Sequence variation in a minibinder against an actinomycete acyl-CoA thioesterase

A phenylalanine on an exposed β-strand marks this site on an acyl-CoA thioesterase from Actinomycetes, offering a partner both backbone hydrogen bonds and an aromatic surface. All structures and outcomes here are computed rather than measured, with each substitution judged from a predicted interface.

Target: MEQQRPSTATLTRRVEWVDTDASGHHHHSLIMRLVEQAEHRLIRDAGILEDYFSAAPRVRQEVDFTAPLAFGQEVTVTVVCERVGRSSVTFAFEVWGEAHAGEPRRRAASGRVVAAHVPAGAERALPWPDHLRAALVPRAG

Starting 63-residue binder: MERFSYRDELLIEFALRGAYGSPLLDNLLRLEEPPRITIERRSPPDSDFDELRVVVEWKPKRR

The predicted pose of the binder on its target:
Amino acid sequence: MEQQRPSTATLTRRVEWVDTDASGHHHHSLIMRLVEQAEHRLIRDAGILEDYFSAAPRVRQEVDFTAPLAFGQEVTVTVVCERVGRSSVTFAFEVWGEAHAGEPRRRAASGRVVAAHVPAGAERALPWPDHLRAALVPRAG
Amino acid sequence: MERFSYRDELLIEFALRGAYGSPLLDNLLRLEEPPRITIERRSPPDSDFDELRVVVEWKPKRR
């Protein structure tokens, strides 16, 4: 019997007043908070929450900010496990502002996060232990 | 090399805060050299929104 392991996580949130500046546009920090929440959800769903974040610091983060978000707008963030290397993992993400105030949905941000396996006490990246490697399932394609 | 503007510095900080409360923050506090940060700004002529591409690279400890 094959059990499908998660390779993606999706969250929907709403832009709150505290998330906007005086122009009514969001602060860029909202974007990365949403991405982190979706990554956290993916890792929890994969069953490795206790072991992953303490051992897998980010080593690269790429973000394209391409559209604003507005107060009250629904926002959907998706994180995808894109690739798993011997000692690293790449998550791709997209953040979409849903249709709002007569405007169609549009992508507010997209990018990638790369984390390396550097467990406590390690001075360099090391191969993933079997249980982490098995839980990090890349999406095909 | 020109210094980042106030807005660029704020956006870099916000991009990095996505790792707030994670092992990445601990890694940043232990870096032997600053992370490499690249920012590209694009101002499409038919948009009120300046697009930004931010890349941050953290080097693991060297051996």
């Amino acid at each position: 019997m094959e059990q499908q392991r998660p390779s993606t996580a999706t969250l929907t949130r709403r832009v709150e007043w505290v998330d906007t500046d005086a122009s009514g546009h969001h602060h860029h920090s909202l974007i990365m908070r949403l991405v982190e929440q979706a990554e956290h959800r993916l890792i929890r769903d994969a069953g490795i929450l206790e072991d992953y974040f303490s051992a897998a610091p980010r080593v690269r983060q790429e973000v394209d900010f391409t559209a604003p978000l507005a107060f009250g707008q629904e926002v959907t963030v998706t994180v995808v496990c894109e690739r798993v290397g011997r000692s690293s993992v790449t998550f791709a993400f997209e953040v979409w502002g849903e249709a709002h105030a007569g405007e169609p949905r549009r992508r507010a941000a997209s990018g990638r996060v790369v984390a390396a396996h550097v467990p406590a006490g390690a001075e360099r990246a090391l191969p993933w232990p079997d249980h982490l490697r098995a839980a990090l399932v890349p999406r095909a394609g | 090399m020109e210094r980042f503007s106030y807005r660029d510095e704020l956006l870099i900080e916000f991009a990095l805060r996505g790792a707030y409360g994670s092992p990445l923050l601990d890694n940043l506090l232990r870096l032997e050299e600053p992370p490499r940060i690249t920012i590209e700004r694009r101002s499409p002529p038919d948009s009120d929104f300046d697009e930004l591409r931010v890349v941050v690279e953290w080097k693991p400890k060297r051996r």

Initially, the binder's second strand pairs with the target's: Leu52, Val54, Val56 and Trp58 make backbone hydrogen bonds to target Phe65, Val63, Gln61 and Val59, respectively. Two helices and several loops add further contacts. Each step alters the best design so far, and every substitution is in the binder.

1. Pro23Glu+Asn27Leu replaces a loop proline that grazes target Phe53 and a second-helix asparagine resting on target Pro57. The ranking is essentially unchanged, and the starting design stays. The binder shifts, and neither new side chain finds a steady partner, suggesting that the original contacts contribute little.

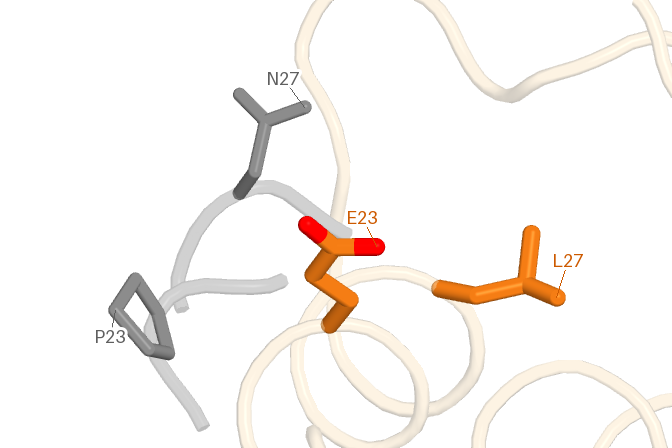
Pro23Glu+Asn27Leu, with the old binder laid onto the new pose, old side chains gray and new ones orange; target residues, blue in other close-ups, are too distant to be drawn. Each close-up shows one of several predicted models, with close polar atoms joined by dashes; a bond that most other predictions lack is treated as absent in the text.

2. Asp50Leu+Glu51Thr removes two acids, a loop aspartate that brushes target Phe65 and a strand glutamate lying against target Thr66. The pair is predicted to be tolerated without benefit and is set aside. Thr51 keeps the Thr66 contact, Leu50 only skims target His28 and Phe65, and binder Val55 now meets target Arg60.

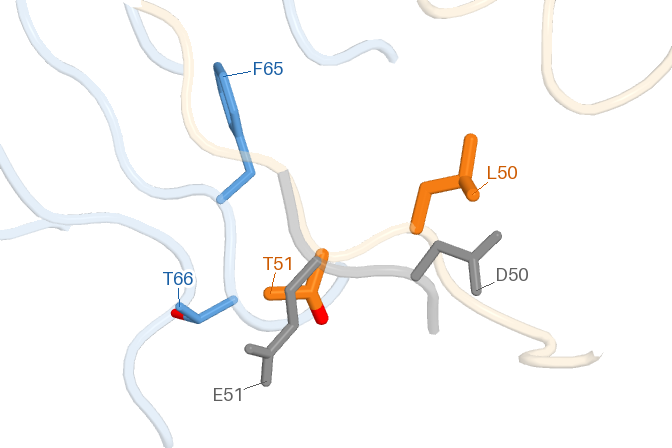
Asp50Leu+Glu51Thr beside target Phe65 and Thr66.

3. Val54Trp enlarges a strand residue that pairs with target Val63 and leans on Phe65. The variant ranks about the same, so valine remains. In a shifted pose, tryptophan preserves both interactions and adds packing against Val63, so extra bulk apparently fits without helping.

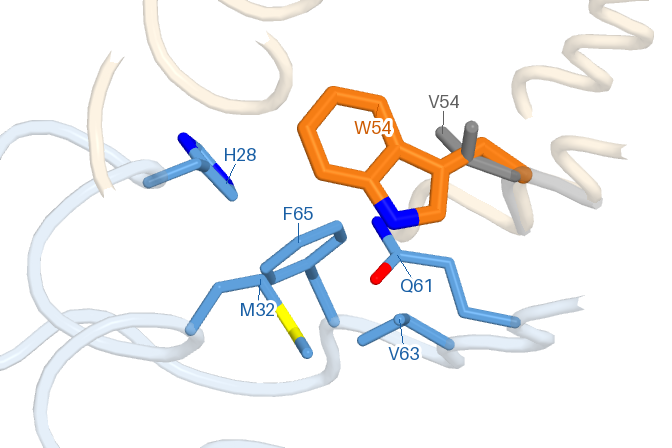
Val54Trp among target His28, Met32, Gln61, Val63 and Phe65.

4. Glu51Arg reverses the charge of the strand residue touching target Thr66. Predicted binding hardly moves, and the substitution is not kept. Arginine rests on the same threonine, as glutamate and threonine do, implying that this contact is indifferent to charge.

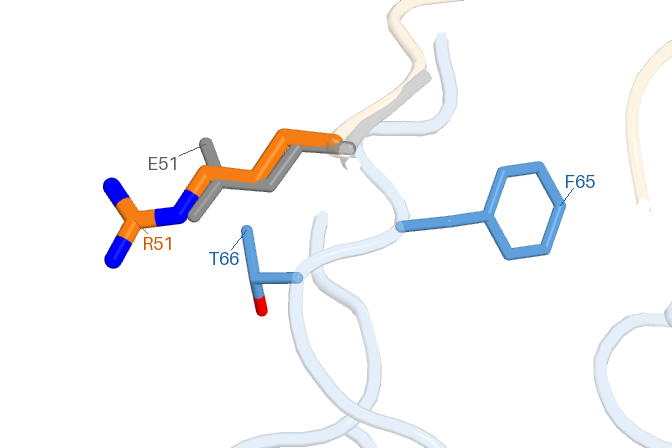
Glu51Arg with target Phe65 and Thr66.

5. Ala19Glu puts an acid in the first helix, where alanine contacts target Arg58. It is expected neither to help nor to hurt, and alanine stays. The pose changes: Glu19 lies against target Arg33 and hydrogen-bonds to Gln37, while binder Glu13 reaches target His28 and Ser29. One arrangement seems to be exchanged for another of similar worth.

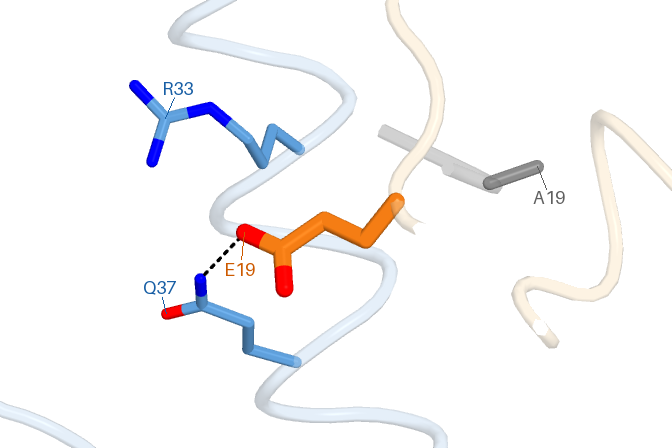
Ala19Glu near target Arg33 and Gln37, with the old binder laid onto the new pose.

6. Val54Asn+Glu57Met alters the valine that engages target Val63 and Phe65, and the strand glutamate that forms a salt bridge with target Arg60. The result is a poorer predicted binder and is discarded. It cannot be placed reliably on the target. Asparagine may suit a hydrophobic strand position badly, or the salt bridge may be missed, but the two effects cannot be separated.

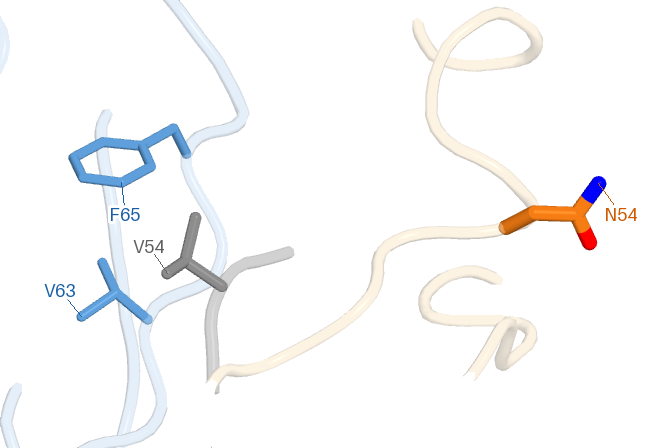
Val54Asn beside target Val63 and Phe65, with the variant laid onto the earlier design's pose.

7. Glu32Tyr changes a loop residue that has no consistent contact with the target. The variant ranks far higher and becomes the best design so far. Tyr32 settles against target Val59 as the binder repositions. Binder Phe14 gains contacts with target Met32 and Gln61, and binder Gly18 bonds to the backbone of target Arg58, against which Trp58 no longer rests. The ring probably supplies a hydrophobic anchor that glutamate cannot.

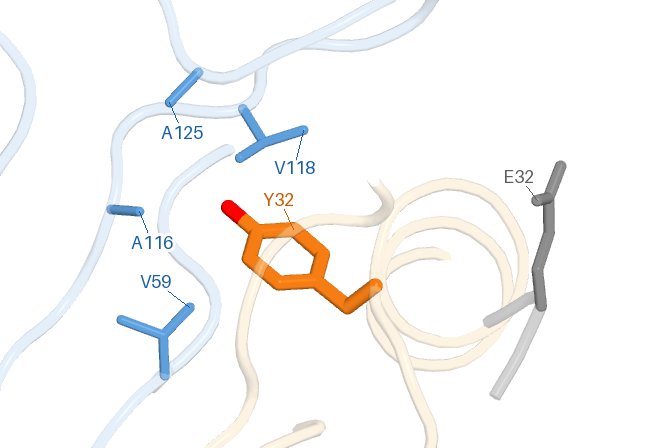
Glu32Tyr with target Val59, Ala116, Val118 and Ala125, the old binder laid onto the new pose.

8. Leu10Asp exchanges a first-helix leucine, which lies against target His28, for a short acid. The predicted effect is neutral, and leucine is retained. Aspartate keeps the contact and adds a backbone hydrogen bond to His28. Elsewhere, binder Phe14 and Gly18 lose backbone hydrogen bonds while Tyr6 and Phe49 reach target Phe65, so gains and losses may cancel.

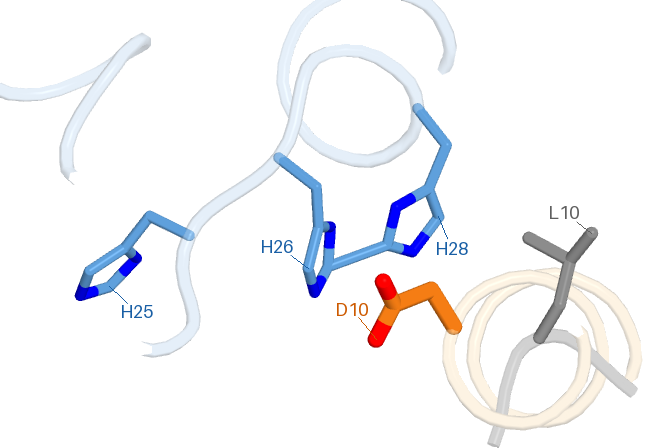
Leu10Asp beside target His25, His26 and His28.

9. Val54Ile adds a methylene to the strand residue facing target Val63 and Phe65. It ranks level with valine and is not adopted. Isoleucine makes the same contacts, consistent with a position that accepts hydrophobic side chains of several sizes.

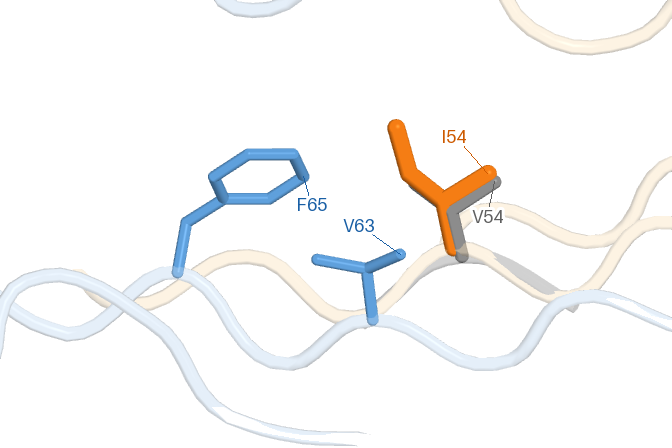
Val54Ile against target Val63 and Phe65.

10. Leu24His replaces a loop leucine that sits on target Ala55 and Pro57. The substitution is predicted to be advantageous and is carried forward. Histidine contacts target Ser54 and Pro57 and hydrogen-bonds to the backbone of Phe53, while binder Phe4, Tyr6 and Phe14 gain packing elsewhere. The likely benefit is a ring that can both cover proline and satisfy an exposed backbone group.

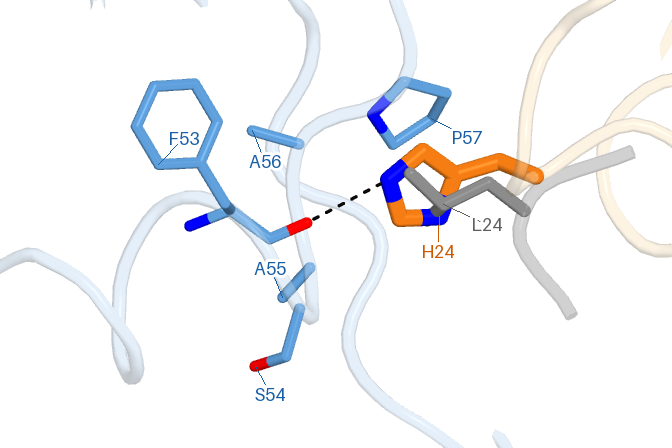
Leu24His alongside target Phe53, Ser54, Ala55, Ala56 and Pro57.

11. Leu52Val shortens a strand residue that meets target Phe65 through both backbone and side chain. This variant ranks lower and is dropped. The backbone pairing survives, but the packing is lost, and binder Phe4, Tyr6 and Phe14 release target Pro68, Phe65 and His28, respectively. In this background, the smaller side chain appears to loosen the cluster around Phe65.

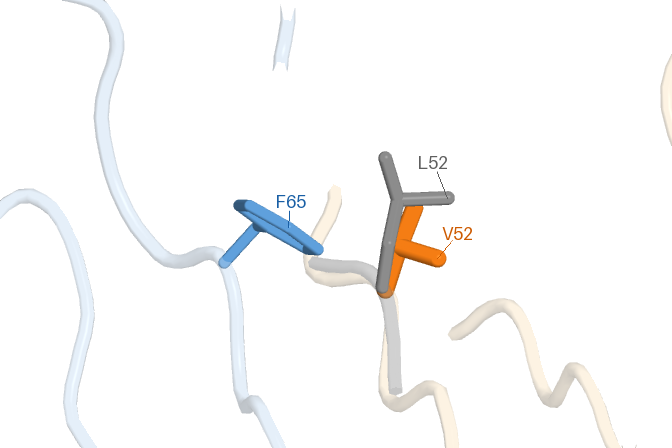
Leu52Val next to target Phe65.

12. Asp48Glu lengthens a loop acid that forms a salt bridge with target Arg106. Little change in binding is expected, and aspartate stays. Glutamate makes no lasting contact, which suggests that this peripheral bridge is dispensable.

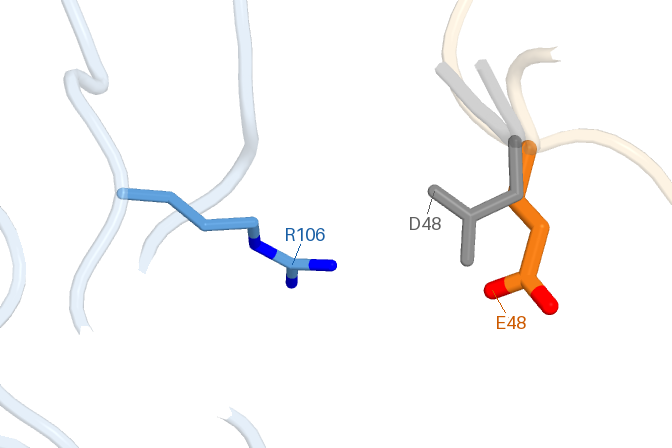
Asp48Glu with target Arg106.

13. Arg53Asn removes a strand arginine that bridges to target Glu62 and Asp64 but lies near the like charge of Arg60. The two designs rank alike, so arginine is kept. Asparagine hydrogen-bonds to both acids, and relief of repulsion may offset the lost salt bridges.

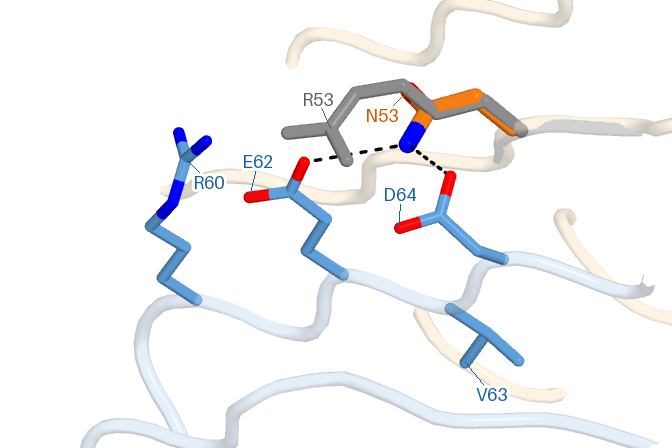
Arg53Asn opposite target Arg60, Glu62, Val63 and Asp64.

14. Gly18Leu gives a side chain to a first-helix position whose backbone now hydrogen-bonds to target Gln61. The variant is a better predicted binder and becomes the best design so far. Leucine retains the bond and also presses against Gln61. It probably fills vacant space, and may also steady the helix, since glycine is a poor helix former.

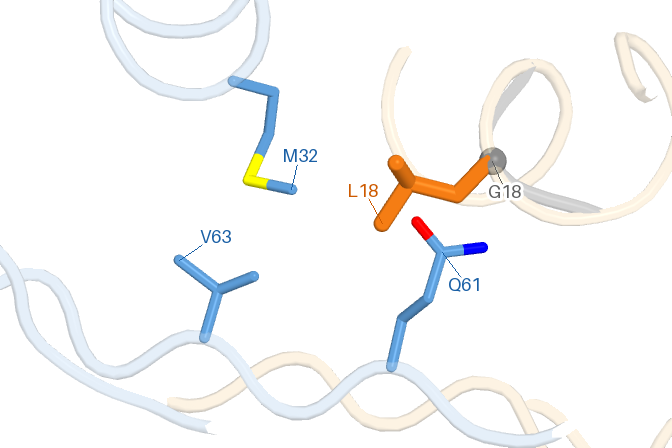
Gly18Leu among target Met32, Gln61 and Val63.

15. Asn27Val changes a second-helix residue that now only just reaches target Val118. The ranking holds steady, and asparagine remains. Valine makes fuller contact with Val118, while binder His24 trades target Ser54 for Ala56. As in step 1, hydrophobicity here seems to add little.

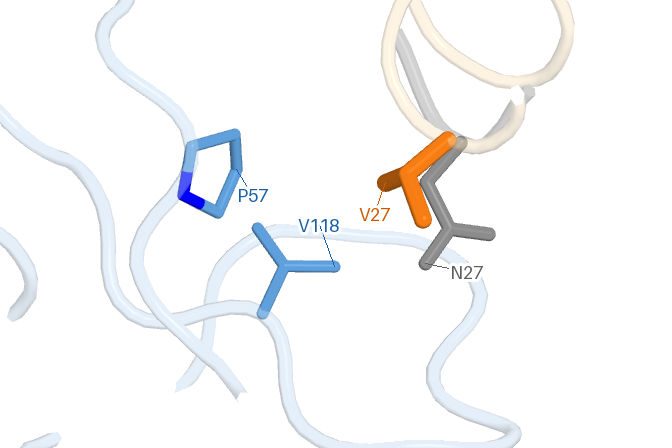
Asn27Val near target Pro57 and Val118.

16. Phe4Arg replaces a loop aromatic resting on target Pro68. It is predicted to be merely tolerated and is not retained. Arginine still covers the proline, presumably with its aliphatic stem, and its nearness to positively charged target Arg106 carries no evident cost.

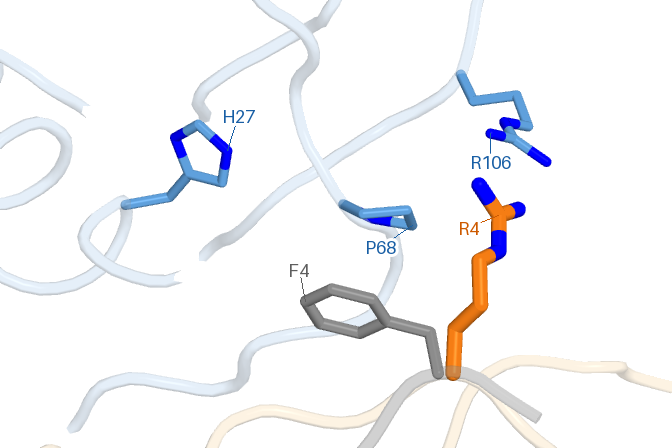
Phe4Arg with target His27, Pro68 and Arg106.

17. Leu10Asp+Leu52Val revisits two leucines, the first now in glancing contact with target His28 and the second paired with and resting on target Phe65. Together the substitutions are expected to help, and both are kept. Asp10 lies against target His26 and His28, and Val52 this time retains its packing on Phae65's ring as well as the backbone bond. Separately they are neutral and damaging, respectively, but those steps precede Gly18Leu. The gain may reflect their combination or the new background; the contacts do not settle which.

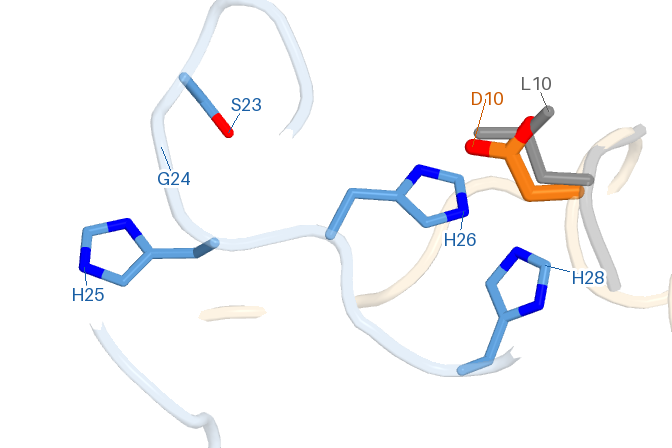
Leu10Asp beside target Ser23, Gly24, His25, His26 and His28.

The best design overall carries Leu10Asp+Gly18Leu+Leu24His+Glu32Tyr+Leu52Val. It ranks far higher than the start, and its interface is predicted with confidence.

Final binder: MERFSYRDEDLIEFALRLAYGSPHLDNLLRLYEPPRITIERRSPPDSDFDEVRVVVEWKPKRR

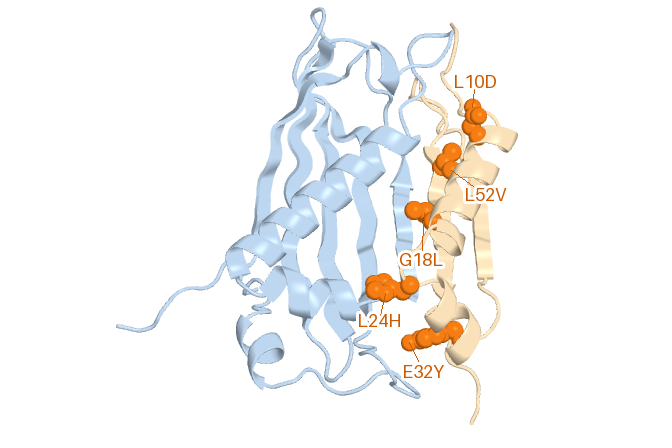
The final complex, with the target pale blue, the binder pale orange and side chains that differ from the start as orange spheres.

The predictions favor a binder whose strand, at positions 52, 54, 56 and 58, pairs with the target from Phe65 to Val59, with binder Tyr6, Phe14 and Phe49 gathered around target Phe65. The clearest gains lie beside this strand: an aromatic at binder position 32 against target Val59, a helix-forming hydrophobic residue at 18 against target Met32 and Gln61, and a hydrogen-bonding ring at 24 beside target Phe53 and Pro57. Aspartate at 10, next to the target's histidines, is favored together with valine at 52 when Leu18 is present.

Binder position 54 accepts small or large hydrophobic residues, and 53 accepts either arginine or asparagine opposite the target's acids. Positions 4, 27, 48 and 51 appear permissive. The predictions disfavor shortening position 52 where that sacrifices packing on target Phe65, and combining a polar residue at 54 with loss of the acid at 57 that faces target Arg60.